CtsR is a bacterial transcriptional regulator of stress-response genes. The site addressed here was a largely helical surface near its N-terminus, where a hydrophobic patch lies beside a cluster of acidic residues.

Target sequence: MILMATMTDIIEKFIKDLMEEDNSIQIQRNELANLFSCAPSQINYVLTTRFTIDRGYYIESKKGGGGYVQIEKIRKSKDGHIRELLNEKIGSQISYKKAKELLEGLKESDLINERELKLILYAIDDKSLCMPIYELKEKVRSNILKNIIIGLFSIEE

Starting design, a 63-residue minibinder: SRERWERKQQKIRAAIIAMHQLYVDQQRAEAEANGDEELLQRKLEEAQARFDRRLAEIAEEFA

Backbone model:
């Protein structure tokens, strides 16, 4: 017996089809919602349930619910690949804006919760990094985030 | 490239076809449960018109 597809299944297949040629794609949520004539919340549901780290994907969102979403395939062991990806995105220096975008992606991937997101954002704010040179603030922020990534994959509960 | 663009167009077209088929299947199942074949036929005709317009719009955008 052939199982009938659901809207969630159709959206999932489309995204996976786009990723057949690319390990990384960028999609605007609103454009995707318009294509499927559905609410953006349905797109968010598909992303959070079908494109999880456990299933081999990492998601990063940019600015608001109507902004774009970056979806990455994970090719190595889950922990090793995602650590490398995050370290590349963090780099040796990172602005507050880029750090916030990265942390929001970790929340969307359920690696951190809302409370953890808010607390980390306060900790890495320019006001918390009392350095005389702005570039030093970005270097310290980068080091803080890299240590958070280590803790995230070292703490089991 | 043109080949990559054409493959993207085909994926969009496939998604639209799948959405149309899902709607048709749902309406047939609902009509089976309530027996209203006249309502089913009207819904399917309206859906076909929307589907045809959507495909035509896609073809114009990629022409």
């Amino acid at each position: 017996m052939i199982l009938m597809a659901t809207m969630t299944d159709i959206i999932e297949k489309f995204i996976k089809d786009l990723m057949e040629e690319d390990n990384s794609i960028q999609i605007q949520r609103n454009e995707l919602a318009n294509l499927f004539s559905c609410a953006p919340s349905q797109i968010n549901y598909v992303l959070t349930t079908r494109f999880t780290i456990d299933r081999g994907y990492y998601i990063e969102s940019k600015k608001g619910g109507g902004g774009y979403v970056q979806i990455e395939k994970i090719r190595k062991s889950k922990d090793g690949h995602i650590r490398e990806l995050l370290n590349e995105k963090i780099g040796s220096q990172i602005s507050y804006k880029k750090a916030k975008e990265l942390l929001e992606g970790l929340k969307e991937s359920d690696l951190i919760n809302e409370r953890e997101l808010k607390l980390i954002l306060y900790a890495i704010d320019d006001k918390s990094l009392c350095m005389p040179i702005y570039e030093l603030k970005e270097k310290v922020r980068s080091n803080i985030l890299k240590n958070i990534i280590i803790g995230l994959f070292s703490i089991e509960e | 490239s043109r080949e990559r663009w054409e493959r993207k167009q085909q994926k969009i077209r496939a998604a639209i076809i799948a959405m149309h088929q899902l709607y048709v299947d749902q309406q047939r199942a609902e009509a089976e449960a309530n027996g209203d074949e006249e309502l089913l036929q009207r819904k399917l005709e309206e859906a076909q018109a929307r589907f045809d317009r959507r495909l035509a719009e896609i073809a114009e955008e990629f022409a």

All structures and binding outcomes were computational estimates, and none was measured. The binder's first helix lay across target Met7, Ile10, Phe14, Leu35 and Phe36, with its N-terminal end near target Glu21 and Asp22. Each trial was made on, and compared with, the best design so far, called the template.

## Trial 1: R7N

Binder Arg7, in the first helix, lay against target Glu21 and formed a salt bridge with it. Replacing it with asparagine gave a predicted loss. Asn7 only grazed Glu21, probably because it is shorter and lacks the complementary charge.

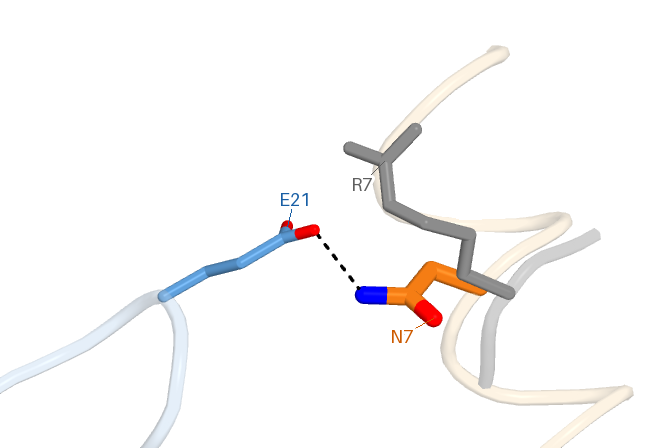
R7N beside target Glu21, with the old side chain in gray, the new in orange and target residues in blue. Throughout, dashed lines are the polar contacts of just the one model drawn; the text counts only contacts that most of the models share.

## Trial 2: R7I + A15S

This pair replaced the same arginine and binder Ala15, which sat against target Phe14 and Phe36 in the middle of the first helix. The variant came out far behind in the prediction and could not be placed reliably on the target. Either the lost charge or the added hydroxyl could have contributed.

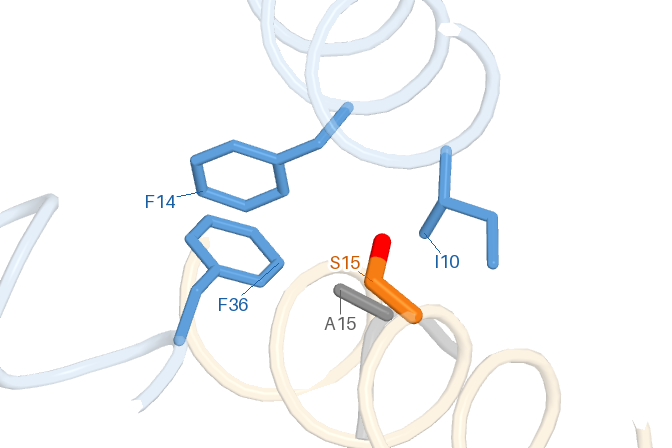
A15S with target Ile10, Phe14 and Phe36.

## Trial 3: A15S

Here only binder Ala15, facing the two target phenylalanines, was changed. The predicted loss was again large, with no dependable binding geometry. Serine alone was therefore enough to cause such a loss, perhaps because its hydroxyl would be buried against aromatic rings without a good hydrogen-bond partner.

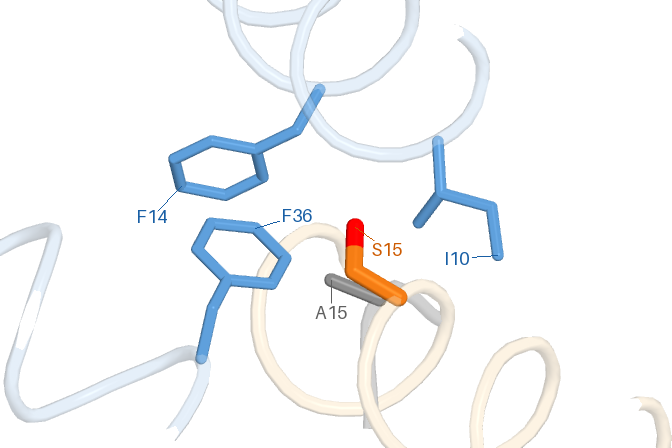
A15S alone, near target Ile10, Phe14 and Phe36.

## Trial 4: L22E

Binder Leu22, further along the first helix, rested on target Thr6, Met7 and Ile10. With glutamate there, the design was predicted to bind far worse, and its position became uncertain. A carboxylate would likely be costly to strip of water against this mostly nonpolar surface.

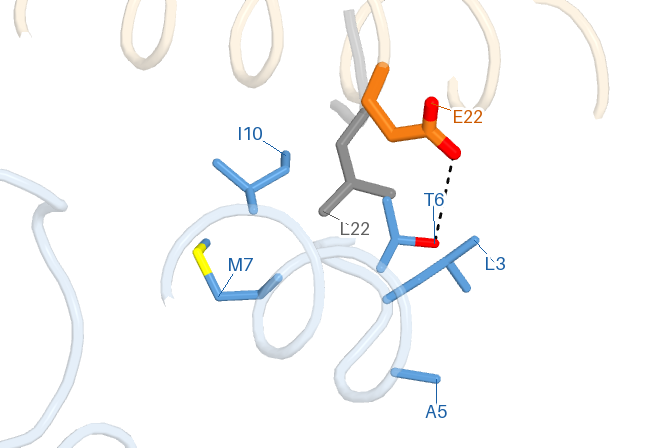
L22E with target Thr6, Met7 and Ile10.

## Trial 5: R7H + L22T

These substitutions replaced binder Arg7, the partner of target Glu21, and binder Leu22, which covered target Thr6, Met7 and Ile10. A large predicted loss followed, and no reliable arrangement emerged. Histidine is mostly uncharged and threonine offers less nonpolar surface than leucine, but their effects were not separated.

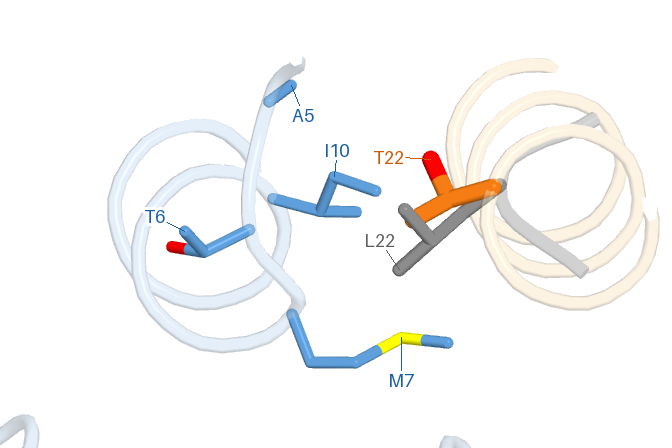
L22T near target Thr6, Met7 and Ile10.

## Trial 6: L22N

Asparagine replaced binder Leu22 at its contact with target Thr6, Met7 and Ile10. This variant also fell far behind in the prediction and lacked a trustworthy placement. Because asparagine is neutral, the result suggested that the position needed hydrophobic contact, beyond simply avoiding a charge.

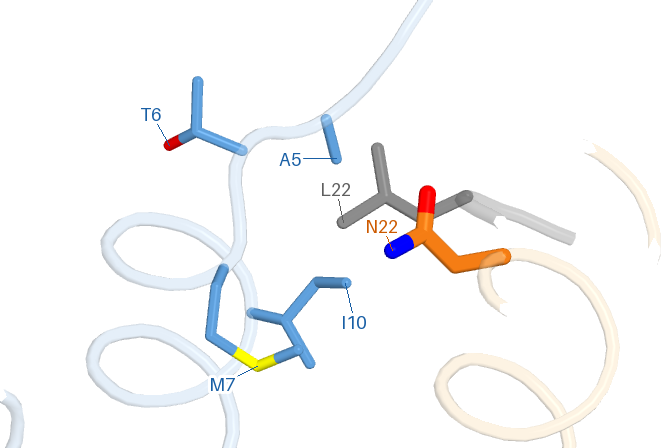
L22N with target Thr6, Met7 and Ile10.

## Trial 7: W5R

Binder Trp5, near the start of the first helix, had no consistent contact with the target. Arginine there produced a predicted gain, and the variant became the template. Arg5 made no consistent contact either, but neighboring binder Arg4 added a salt bridge with target Glu21 to its existing one with Asp22. The benefit may have been indirect, through local helix geometry or extra positive charge near the acidic cluster.

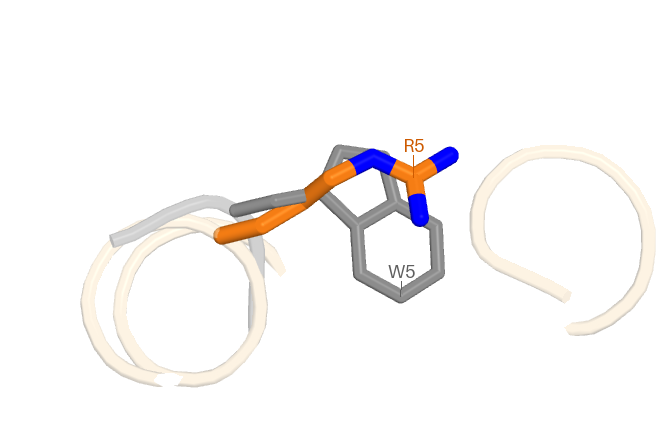
W5R, with no target residue close enough to be drawn.

## Trial 8: L22F + D25F

Binder Leu22 touched target Thr6, Met7 and Ile10, while binder Asp25, one turn later, touched target Met4. The double phenylalanine variant was predicted to bind far worse. Phe22 kept the same partners, and Phe25 met target Met1 instead of Met4. The rings may have fitted poorly, but the contacts did not explain the size of the loss or single out either substitution.

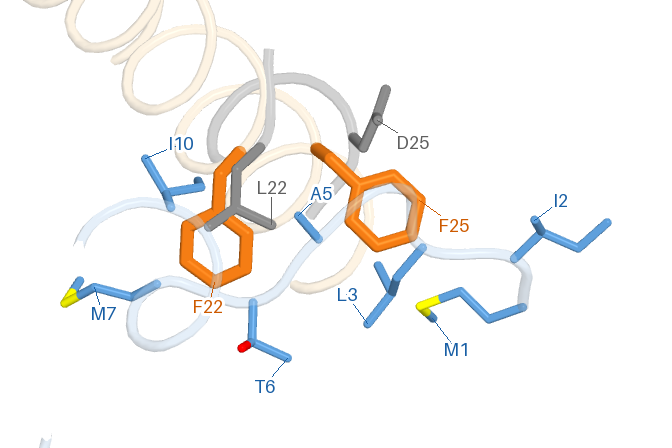
L22F + D25F with target Met1, Thr6, Met7 and Ile10.

## Trial 9: Q26D

Binder Gln26, in the first helix, made no lasting contact with the target. The aspartate variant came out behind in the prediction. Asp26 had no lasting partner either, so contacts offered no explanation, although aspartate's low helix propensity might have mattered.

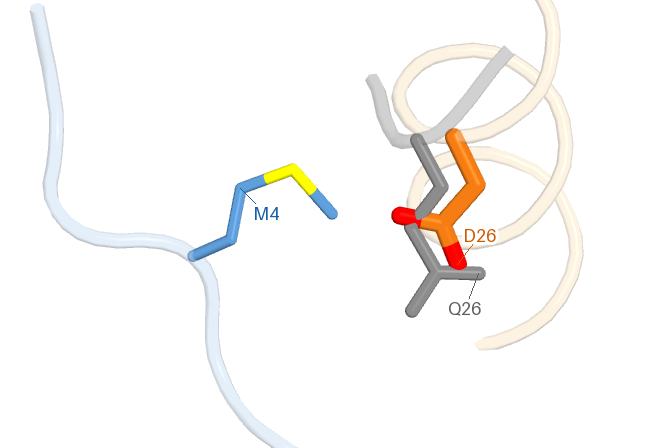
Q26D near target Met4.

## Trial 10: R4E

In the template, binder Arg4 formed salt bridges with target Glu21 and Asp22. Reversing its charge caused a large predicted loss. Glu4 held neither partner, and was probably repelled by both carboxylates.

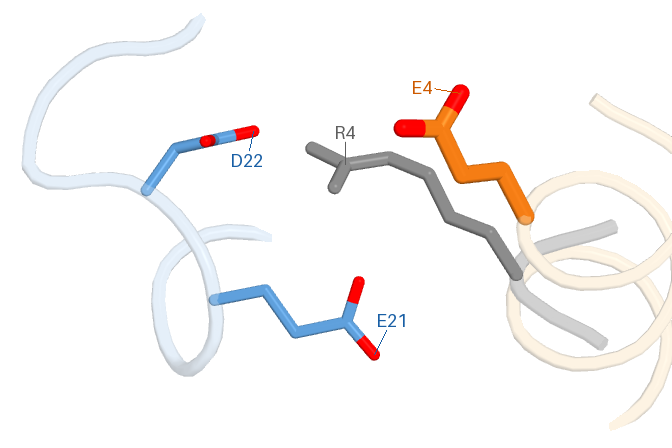
R4E with target Glu21 and Asp22.

## Trial 11: I12V + I16Y

Binder Ile12 lay against target Phe14, and binder Ile16, one turn on, against target Leu35. With valine and tyrosine in their places, predicted binding was far worse and the complex was poorly defined. Valine may have left a gap, or tyrosine may have crowded Leu35, but neither was tested alone.

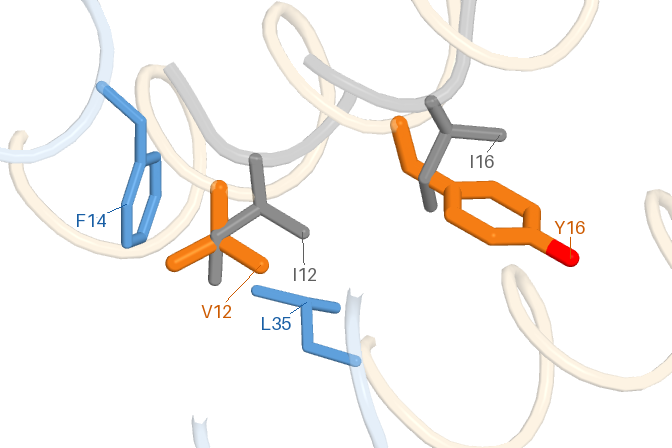
I12V + I16Y with target Phe14 and Leu35.

## Trial 12: A15I + D25I

Isoleucine replaced both binder Ala15, against target Phe14 and Phe36, and binder Asp25, against target Met4. The result was a large predicted loss, without a reliable model of the complex. A branched side chain might not fit the space that alanine occupied, though D25I could also have been responsible.

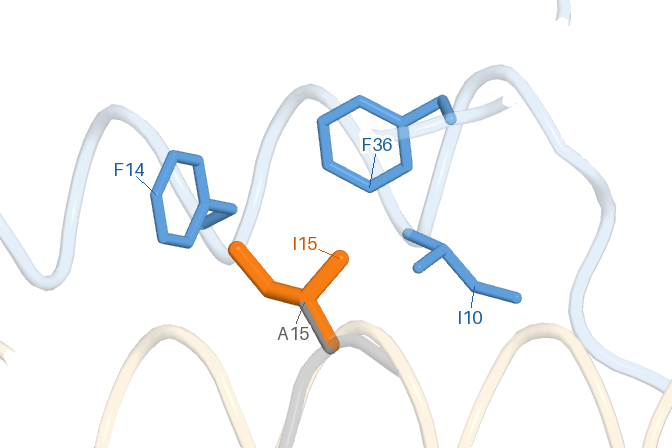
A15I laid onto the earlier design's pose, with target Ile10, Phe14 and Phe36.

## Trial 13: R4Q + R7E

Binder Arg4 paired with target Glu21 and Asp22, and binder Arg7 with Glu21. Neutralizing the first and reversing the second left the design far behind in the prediction, with its placement uncertain. Together, the substitutions removed two positive charges and added a negative one, which probably opposed the acidic cluster.

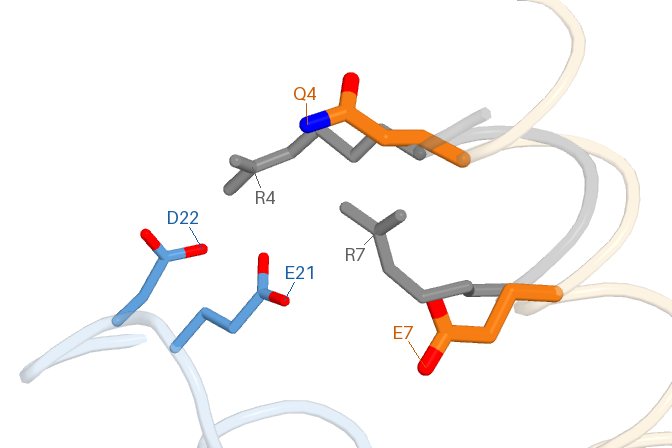
R4Q + R7E with target Glu21 and Asp22.

## Trial 14: R7L + D25E

This trial changed binder Arg7, salt-bridged to target Glu21, and binder Asp25, which touched target Met4. The variant was predicted to bind worse. Leu7 still lay against Glu21 but could not pair with its charge, and binder Arg4 also lost its bridge to that residue. Glu25 found no stable partner. Weaker charge pairing was a plausible cause, although the two substitutions were not separated.

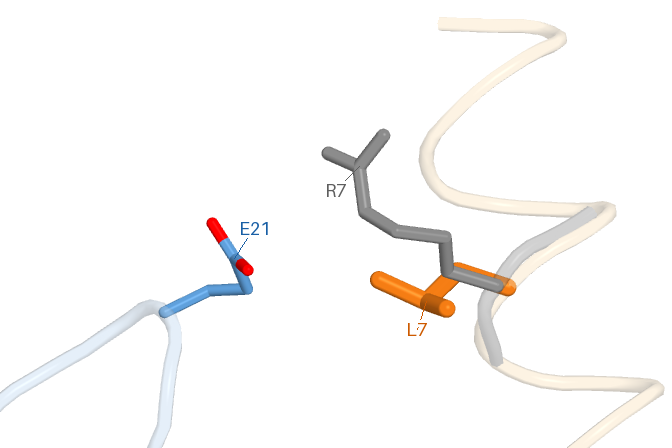
R7L beside target Glu21.

## Trial 15: I12D + D25E

Binder Ile12, against target Phe14, became aspartate, and binder Asp25, against target Met4, became glutamate. The predicted loss was large, and no dependable geometry remained. D25E had accompanied a smaller loss in trial 14, so a charge next to Phe14 was the likelier cause, though this was not isolated.

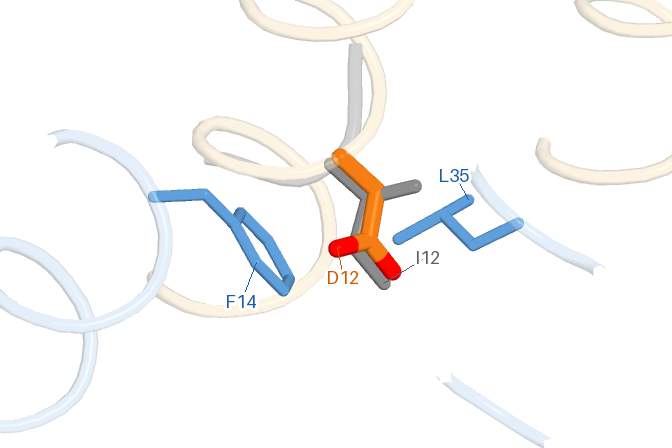
I12D laid onto the earlier design's pose, with target Phe14 and Leu35.

## Trial 16: I12Y

Tyrosine replaced binder Ile12, whose only partner was target Phe14. This design came out ahead in the prediction and became the template, retaining W5R. Tyr12 kept the Phe14 contact, reached target Leu35 and hydrogen-bonded to target Glu31, while binder Lys8 gained a contact with target Leu18. The ring probably covered more of the hydrophobic patch while its hydroxyl reached the polar edge.

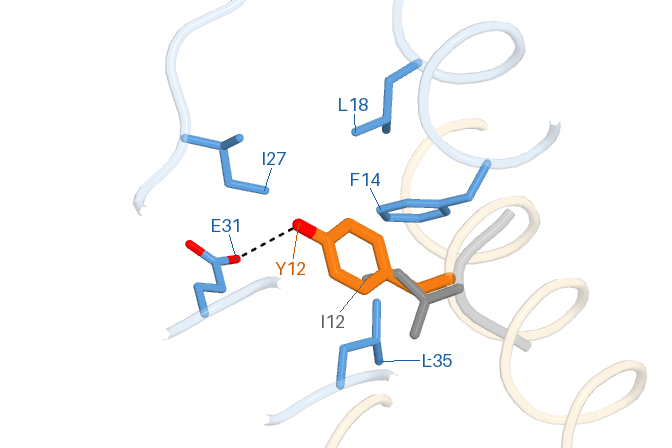
I12Y with target Phe14, Leu18, Glu31 and Leu35.

## Trial 17: E6Q + R54K

Binder Glu6, in the first helix, had no regular target partner, while binder Arg54, in the second helix, hydrogen-bonded to target Ser37 in the template. The pair gave a predicted gain and was carried forward. Gln6 likewise had no regular partner. Lys54 kept the Ser37 bond and added hydrogen bonds to the backbone of target Asn34 and Leu35. Its compact ammonium group may have suited these carbonyls at a helix end, but removing the negative charge of Glu6 could also have helped.

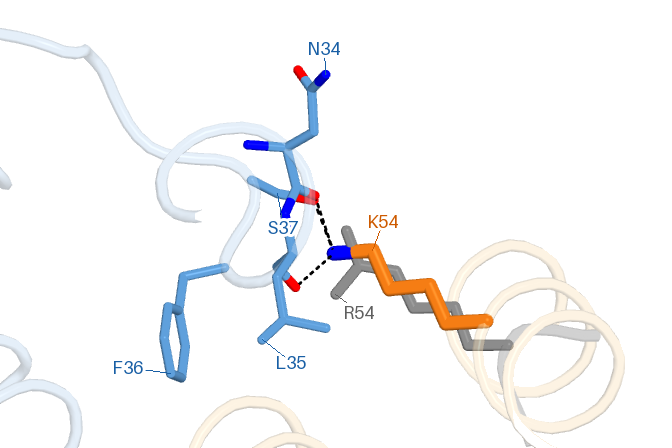
R54K with target Asn34, Leu35, Phe36 and Ser37.

## Final design and target preferences

The best design carried W5R + E6Q + I12Y + R54K and was predicted to bind far better than the start, with a confidently modelled interface.

Final sequence: SRERRQRKQQKYRAAIIAMHQLYVDQQRAEAEANGDEELLQRKLEEAQARFDRKLAEIAEEFA

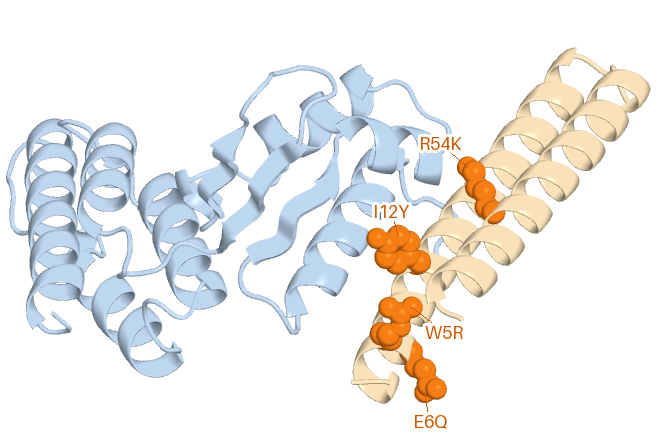
The final complex, with the target in pale blue, the binder in pale orange and the side chains that differ from the start as orange spheres.

The predictions favored a hydrophobic helix face with positive charge at its N-terminal end. Binder position 15 suited a small nonpolar alanine against target Phe14 and Phe36, and position 22 suited leucine against target Thr6, Met7 and Ile10. Position 12 benefited from tyrosine, which in the final model touched target Phe14, Leu18 and Leu35, although its bond to Glu31 did not persist. Binder Ile16, Ala18 and Met19 completed this face, but were not varied individually.

Around the patch, the predictions favored arginine at binder positions 4 and 7, facing target Glu21 and Asp22. Binder Lys11, never varied, bridged to target Glu20 in the final model. Lysine at binder position 54 supplied hydrogen bonds to target Asn34, Leu35 and Ser37, and Arg5 and Gln6 were retained without consistent contacts of their own.

The predictions argued against removing or reversing the charges at binder positions 4 and 7, and against polar residues at 15 and 22 or aspartate at 26. Aspartate at 12 and added bulk at 15, 16, 22 or 25 also appeared unfavorable, though only in paired substitutions.